The target was a bacterial response regulatory domain-containing protein, possibly just one domain of it.

Target sequence: MVQSSFTTLKTINALTMNTKKKIVIVDDDIDIINVVEAILTAKGYEVLSASDKKQGIELLKKERPDLAILDVMMTTHFEGFELAKEIIDDPELKDMPVIIQTSIDVLTTTKPSVQAMAREFRKDPAYSDLRVILVKDMVTGNAGVDYLNENDESIWFPVNAFVRKPVSANVLIPEIEKQLADKNEL

Starting binder sequence: QFVPPEDLSPSQRRVYDRLARRLEEERARARAKGKPFEPFVSAAVDEENGTVILFAISEKGIKIKRVN

In silico complex, binder last:
């Protein structure tokens, strides 16, 4: 019955000790980084962090993590746009699961016109800095970030999930586990 | 089509009031940190007729549009 004992122990080790997924967090707020690092390290994840777009891109390309947790607003909206564009354009990063941490609302909608109408606010001088719109399309299940840069260029950054700041382990860990499991089924 | 706040349904008005509180909090945070206010959007959906009310929040206030 030695084989049964080894199988049981191996399963426990894979769940608790030895499956070390690598997670990168990019956020300009050191308090957020510290909280998320503490949560994830306690669950056995390897965690690396960057506080701006340049460091974030370098870290993502060097480490090619299993998942990224990104701040939607960054230091500037321009940095968020550039980070998203680098991820989309890189064949080794575009399929990486992305969770967006956010303090702003997600437009959860069944109508494409809601996103289009939200984009039209950018033409109002009072909202010219509305460069980030978070969308969850309930018909398709698609989620993403509508980013606009300073040159009125926009991109759609598809993401896997949004979590509201401040995050807790009870919310963040299950979402990470779901996204890592979904990726392995590919 | 802009919508005055008095035309909101009770459920839409609850969303508006929550966003007004968030606006004051974000103004205070921006002043305390010396950072610019970051505009954002939110929505409320009327499930009976599918009408969507879109809220746009800036430092100057909340604009409300009905999405057709």
């Amino acid at each position: 019955m030695v084989q049964s004992s080894f199988t049981t122990l191996k399963t426990i080790n894979a769940l608790t000790m030895n499956t070390k997924k690598k997670i990168v967090i990019v956020d300009d707020d050191i308090d957020i980084i510290n909280v998320v690092e503490a949560i994830l390290t306690a669950k056995g994840y390897e965690v690396l962090s960057a506080s701006d777009k340049k460091q974030g891109i370098e870290l993502l390309k060097k480490e090619r993590p299993d998942l990224a947790i990104l701040d939607v607003m960054m230091t500037t909206h321009f940095e968020g746009f550039e980070l998203a564009k680098e991820i989309i354009d890189d064949p080794e990063l575009k399929d990486m699961p992305v969770i967006i941490q956010t303090s702003i609302d997600v437009l959860t909608t069944t109508k494409p016109s809601v996103q289009a109408m939200a984009r039209e606010f950018r033409k109002d001088p009072a909202y010219s800095d509305l460069r980030v719109i978070l969308v969850k399309d309930m018909v398709t299940g698609n989620a993403g970030v509508d980013y606009l840069n300073e040159n009125d260029e926009s991109i759609w950054f598809p993401v896997n999930a949004f979590v509201r700041k401040p995050v807790s382990a009870n919310v963040l860990i299950p979402e990470i586990e779901k996204q890592l499991a979904d990726k392995n089924e590919l | 089509q802009f919508v005055p706040p008095e035309d909101l349904s009770p459920s839409q008005r609850r969303v508006y009031d929550r966003l007004a509180r968030r606006l004051e909090e974000e103004r205070a945070r921006a002043r305390a940190k010396g950072k610019p206010f970051e505009p954002f959007v939110s929505a409320a959906v009327d499930e009976e007729n599918g009408t969507v009310i879109l809220f746009a929040i800036s430092e100057k206030g909340i604009k409300i549009k009905r999405v057709n």

All structures and binding effects described here came from computation, and none was measured.

The first trial changed the binder's L to Y at position 54 and K to L at position 63. L54, on the second strand, had packed against the target's L107, M117, A118 and F121. K63, on the third, had touched target F121 and Y127 and formed a salt bridge with D124. The variant came out far behind the starting design in the prediction, with no reliable binding pose. Tyrosine may have been too bulky, and leucine could not keep the salt bridge, but either substitution could have been responsible. The starting sequence remained the working design.

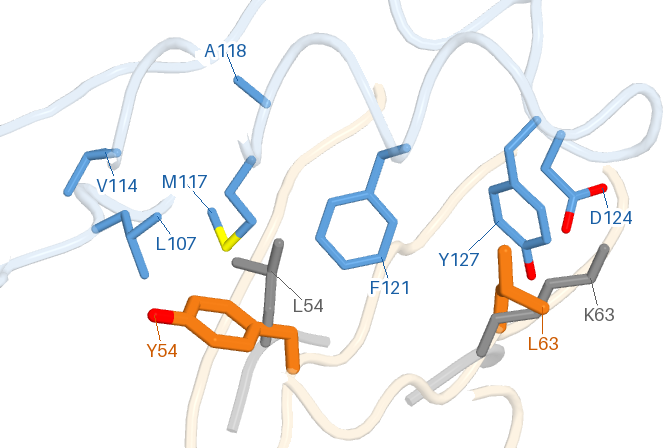
L to Y at 54 and K to L at 63, with old side chains gray, new ones orange, and target residues including L107, F121 and D124 blue. In every panel, a dashed line is a polar contact in that particular model; only those that persist from model to model count as bonds in the text.

Trial 2 substituted F to M at position 40 and A to E at position 56. F40, on the first strand, had rested on the target's I104, while A56, on the second, had packed against target F121 and Y127 and made a backbone hydrogen bond to Y127. In the prediction this pair fell far behind, and no placement could be trusted. Pressing a charged glutamate against two aromatic rings was a plausible cause, though F40 had changed too.

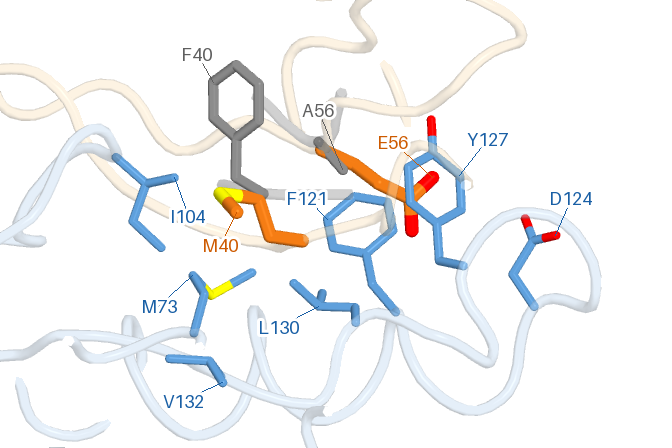
F to M at 40 and A to E at 56, laid onto the earlier pose, with target I104, F121 and Y127.

Trial 3 replaced two third-strand lysines, K to D at position 63 and K to F at position 65. K63 had paired with the target's D124, and K65 had lain across target M117 and F121. The result came out behind in the prediction. F65 kept both partners, but D63 made only a hydrogen bond to Y127, losing the salt bridge and the aromatic packing. Contacts with target M73 and I104 also disappeared. Aspartate probably suited this site poorly, being short and sharing the charge of D124.

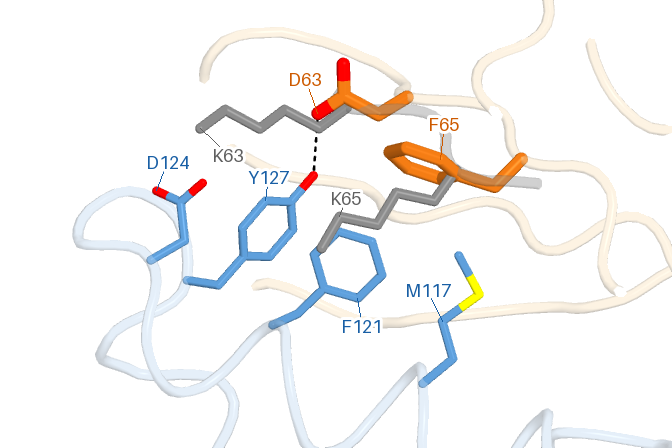
K to D at 63 and K to F at 65, with target M117, F121, D124 and Y127.

In trial 4, A to F at position 56 accompanied I to M at position 62. A56 had sat against the target's F121 and Y127, whereas I62, on the third strand, had only grazed Y127. The prediction put the variant far behind and gave it no dependable pose. Aromatic neighbours can favor another ring, but the space occupied by alanine's methyl group may have been too small for one.

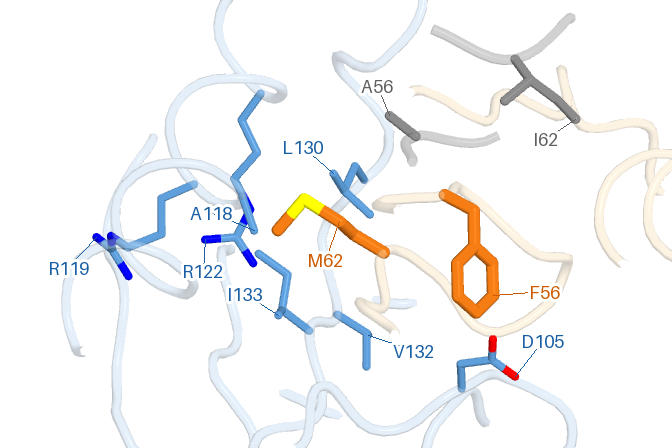
A to F at 56 and I to M at 62, laid onto the earlier pose, with target A118, R122, L130 and I133.

Trial 5 altered two binder loops, with P to A at position 39 and V to L at position 67. P39 had packed on the target's D129 and L130, and V67 on the helical target residues S113, V114 and M117. These modest substitutions came out far behind in the prediction, leaving the pose uncertain. Losing proline may have loosened its loop, or leucine may have crowded the helix.

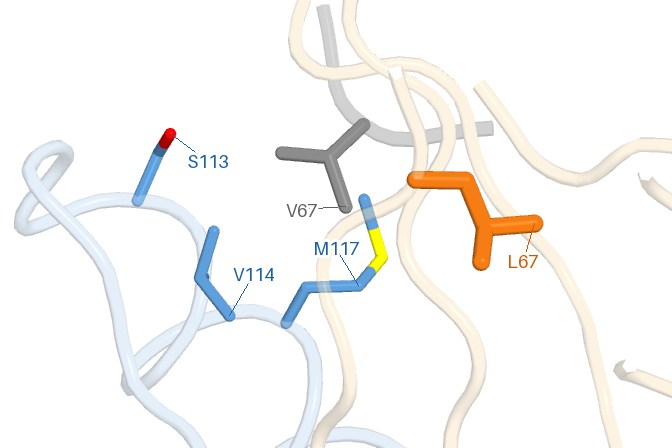
V to L at 67, laid onto the earlier pose, with target S113, V114 and M117.

Trial 6 made V to L at position 41 and N to Q at position 68. V41, on the first strand, had touched the target's L107, L130 and I133, while the terminal N68 had brushed target S113. This variant came out ahead in the prediction and became the working design. L41 kept L107 and L130 and reached A118 in place of I133, and Q68 made a backbone hydrogen bond to S113. Elsewhere, binder P39, A43 and V67 gained contacts with target Y127, L107 and K111 respectively, while those with M73, S103 and I104 were lost. Leucine may have filled the hydrophobic patch better, although its effect was not isolated.

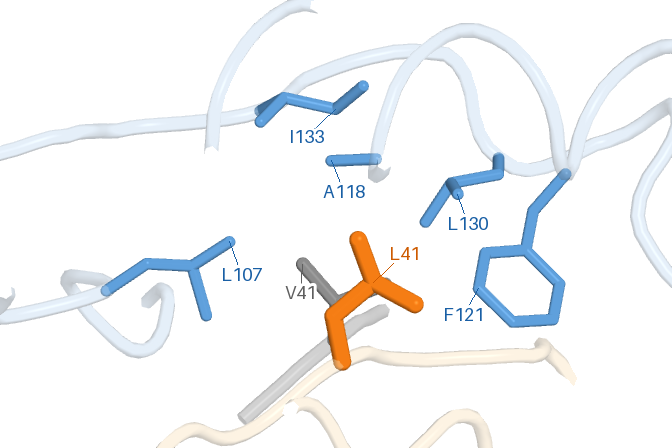
V to L at 41, with target L107, A118, L130 and I133.

Trial 7 introduced A to L at position 43 and L to F at position 54. Both old residues had touched the target's L107, and L54 had also met M117, A118 and F121. The pair landed far behind the working design in the prediction. L43 still touched only L107, F54 exchanged F121 for V114, and binder Q68 lost its hydrogen bond. Two larger side chains around one target leucine may have disturbed an already close fit.

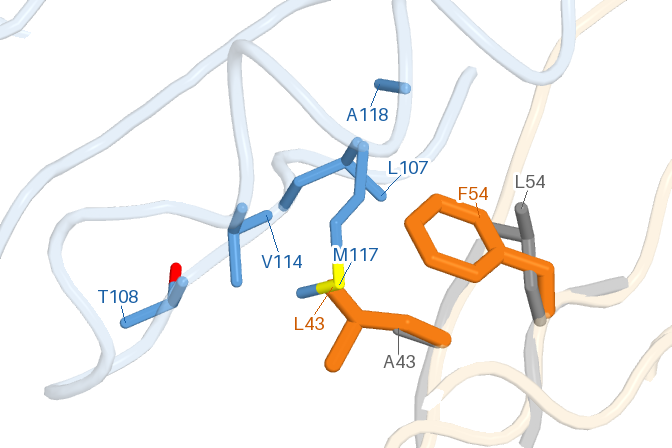
A to L at 43 and L to F at 54, with the old binder laid onto the new pose, beside target L107, V114 and M117.

Trial 8 was a single substitution, V to E at position 52, on the second strand. In the working design, V52 had packed against the target's K111. The prediction placed glutamate ahead, and it was carried forward. E52 packed against target T109 and T110 and hydrogen-bonded to both, including the backbone of T110. A carboxylate can accept bonds from threonine hydroxyls and backbone amides, which valine cannot, and this likely explained the gain. Binder Q68 lost its bond to S113, suggesting that this bond was dispensable.

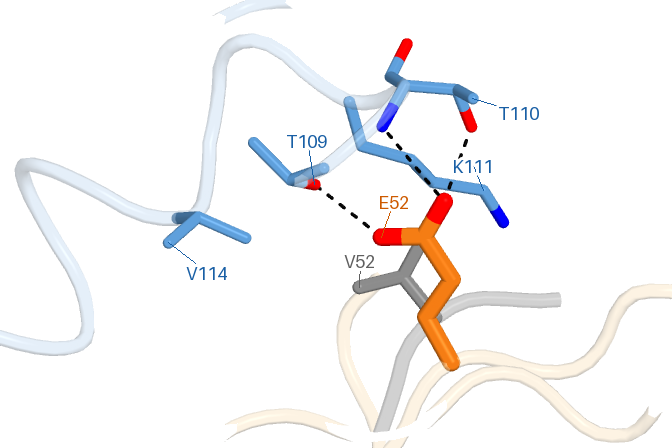
V to E at 52, with target T109, T110, K111 and V114.

Trial 9 shortened a second-strand side chain, I to V at position 57, where isoleucine had made only glancing contact with the target's Y127. The two designs came out about level in the prediction, so I57 stayed. Valine skimmed Y127 in the same way, and the missing carbon apparently mattered little.

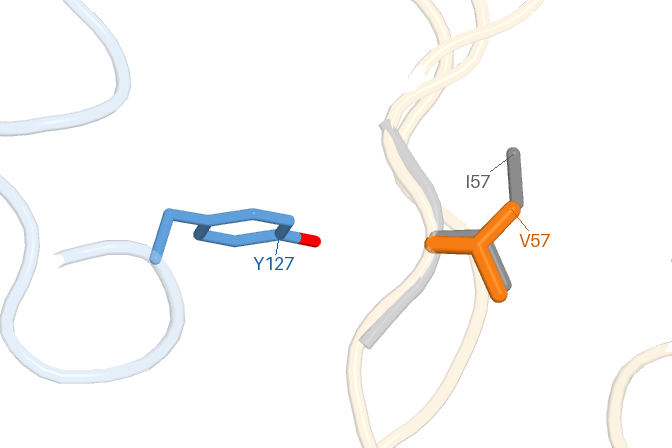
I to V at 57, with target Y127.

Trial 10 combined S to A at position 42 with I to Y at position 57. S42, on the first strand, had hydrogen-bonded to the target's D105, and I57 had lain at the fringe of Y127. Together they came out far behind in the prediction. A42, lacking a hydroxyl, only brushed D105 and L107, and Y57 gained no real contact. The lost hydrogen bond was the visible cost, but the large tyrosine might also have strained the binder's fold.

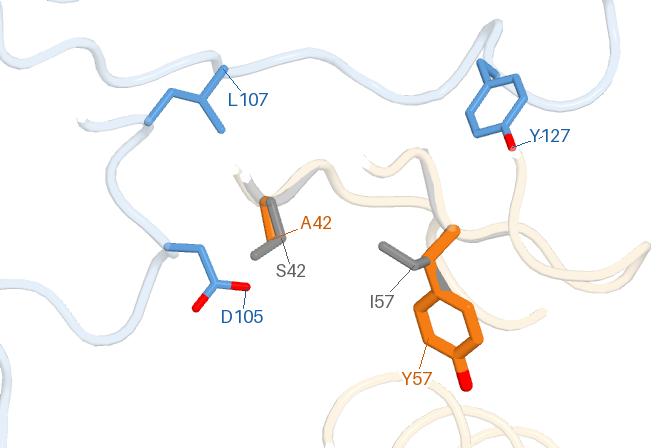
S to A at 42 and I to Y at 57, with target D105, L107 and Y127.

Trial 11 brought A to T at position 56 and Q to H at position 68. A56 had nestled against the target's F121 and Y127, and Q68 had lightly touched K111, S113 and M117. The variant finished far behind in the prediction. T56 kept alanine's contacts and added a hydrogen bond to Y127, and H68 made a backbone bond to S113. However, binder S42 lost its bond to D105 and L54 lost F121. Even threonine may have been large enough to displace these contacts, so new hydrogen bonds did not guarantee a better design.

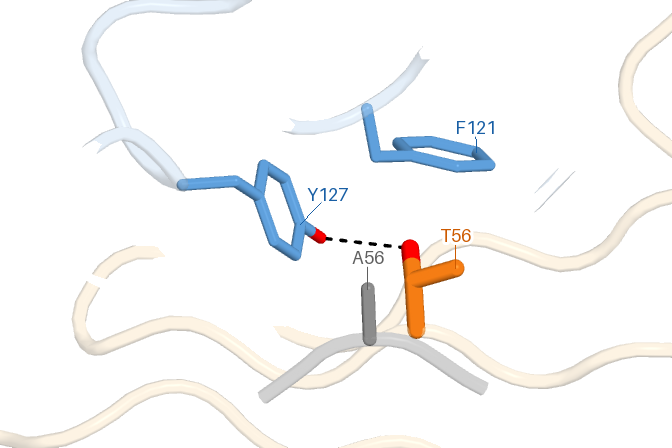
A to T at 56, with target F121 and Y127.

Trial 12 changed E to A at position 24, in the binder's first helix, where glutamate had made no lasting contact with the target. The prediction was essentially unchanged, and E24 was retained. Alanine made no steady contact either, consistent with a position outside the interface.

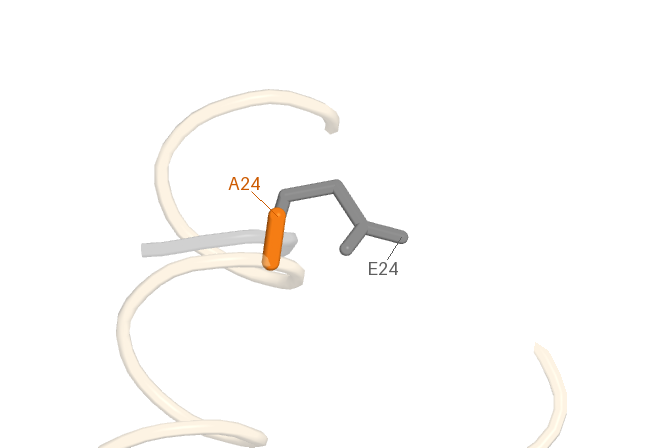
E to A at 24, with no target residue near enough to be drawn.

Trial 13 paired L to R at position 54 with K to T at position 65. Both old side chains had packed on the target's M117 and F121, and L54 on L107 as well. This variant came out far behind in the prediction, without a credible pose. Arginine would have brought charge into a hydrophobic cluster, while threonine lacked the long carbon chain that let lysine cover it.

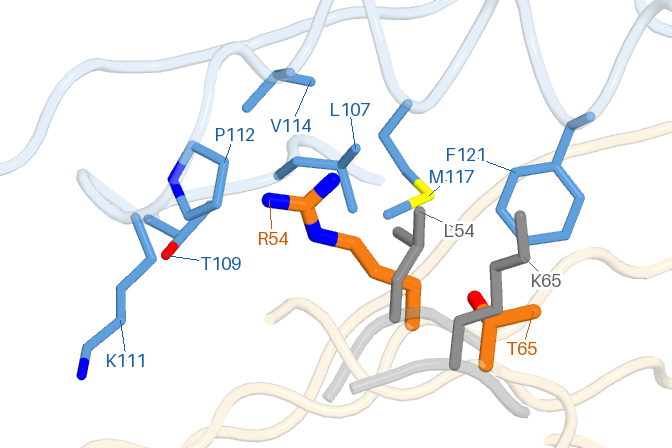
L to R at 54 and K to T at 65, with target L107, M117 and F121.

Trial 14 made only L to R at position 41, where leucine had sat among the target's L107, A118 and L130. The prediction left it far behind, with no well-defined complex. Here the loss belonged to one substitution. Valine and leucine had both fitted this nonpolar patch, so the likely problem was burying a long, charged side chain.

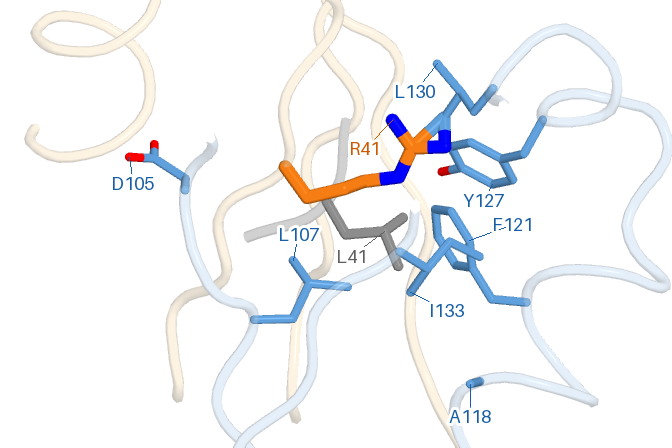
L to R at 41, with target L107, A118, F121 and L130.

Trial 15 substituted V to R at position 45, on the first strand, and T to E at position 51, on the second. Neither old residue had touched the target consistently. The pair came out ahead in the prediction, and both entered the working design. R45 only grazed target T110, E51 made no steady contact, and binder R22 no longer lay near the like-charged target R164. Less repulsion may have helped, but the contacts did not clearly explain the gain.

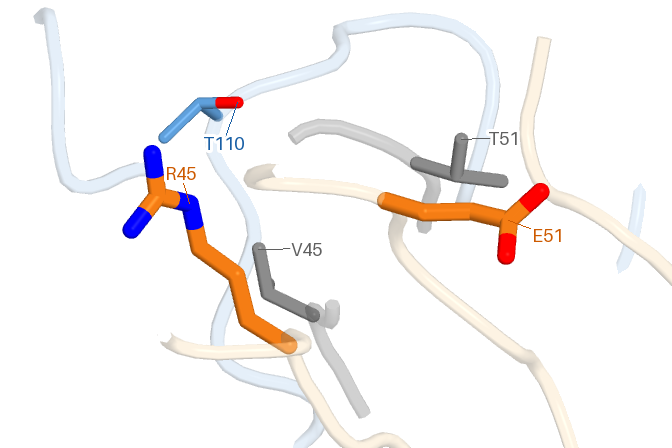
V to R at 45 and T to E at 51, with target T110.

Trial 16 changed P to V at position 39 and K to P at position 65. P39 had packed against the target's Y127, D129 and L130, and K65 against M117 and F121. In the prediction the variant came out far behind, and its pose was unresolved. Proline lacks the backbone amide hydrogen used in strand pairing and may have disrupted the third strand, while valine may have altered the loop at 39.

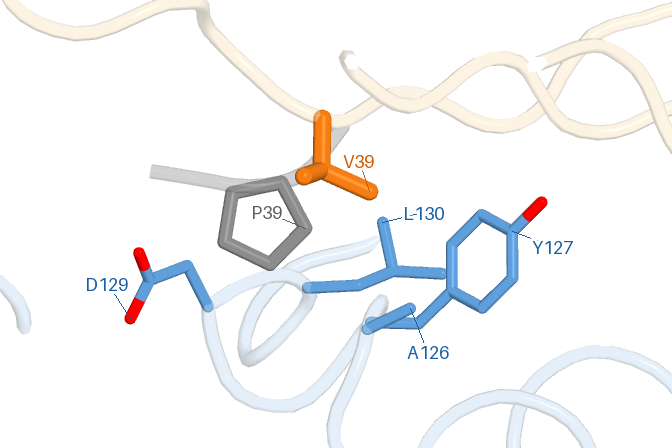
P to V at 39, with target A126, Y127, D129 and L130.

The best design overall was the working design from trial 15, far ahead of the start in the prediction and with a confidently modelled interface. It carried V to L at 41, V to R at 45, T to E at 51, V to E at 52 and N to Q at 68.

Final binder sequence: QFVPPEDLSPSQRRVYDRLARRLEEERARARAKGKPFEPFLSAARDEENGEEILFAISEKGIKIKRVQ

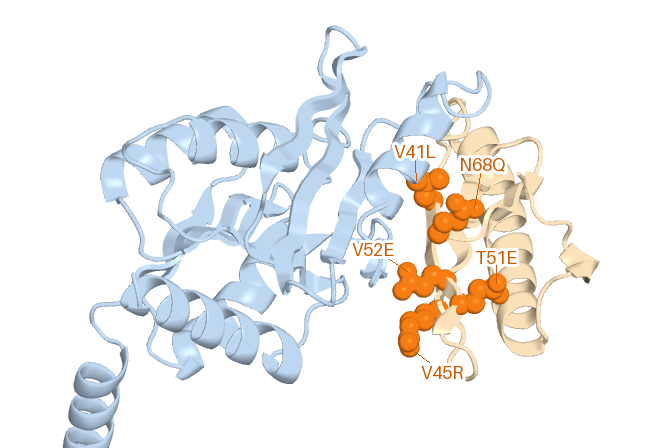
The whole final complex, with the target pale blue, the binder pale orange, and side chains differing from the start as orange spheres.

For this target, the predictions favored closely fitted nonpolar side chains over L107, M117, A118, F121, Y127 and L130. On the binder, that meant leucine at 41 and 54, alanine at 43 and 56, proline at 39 and valine at 67. Lysines at 63 and 65 added packing, with K63 also pairing with target D124. Around this core, the favored polar contacts were binder E52 with target T109 and T110, and binder S42 and R22 with target D105.

The predictions argued against charge at binder positions 41, 54 and 56, aromatic rings at 54, anything larger than alanine at 56, and replacing P39 or either lysine. Most of those warnings rested on paired substitutions, so the firmest lessons were the isolated ones: the predictions favored glutamate over valine at 52 and strongly favored leucine over arginine at 41.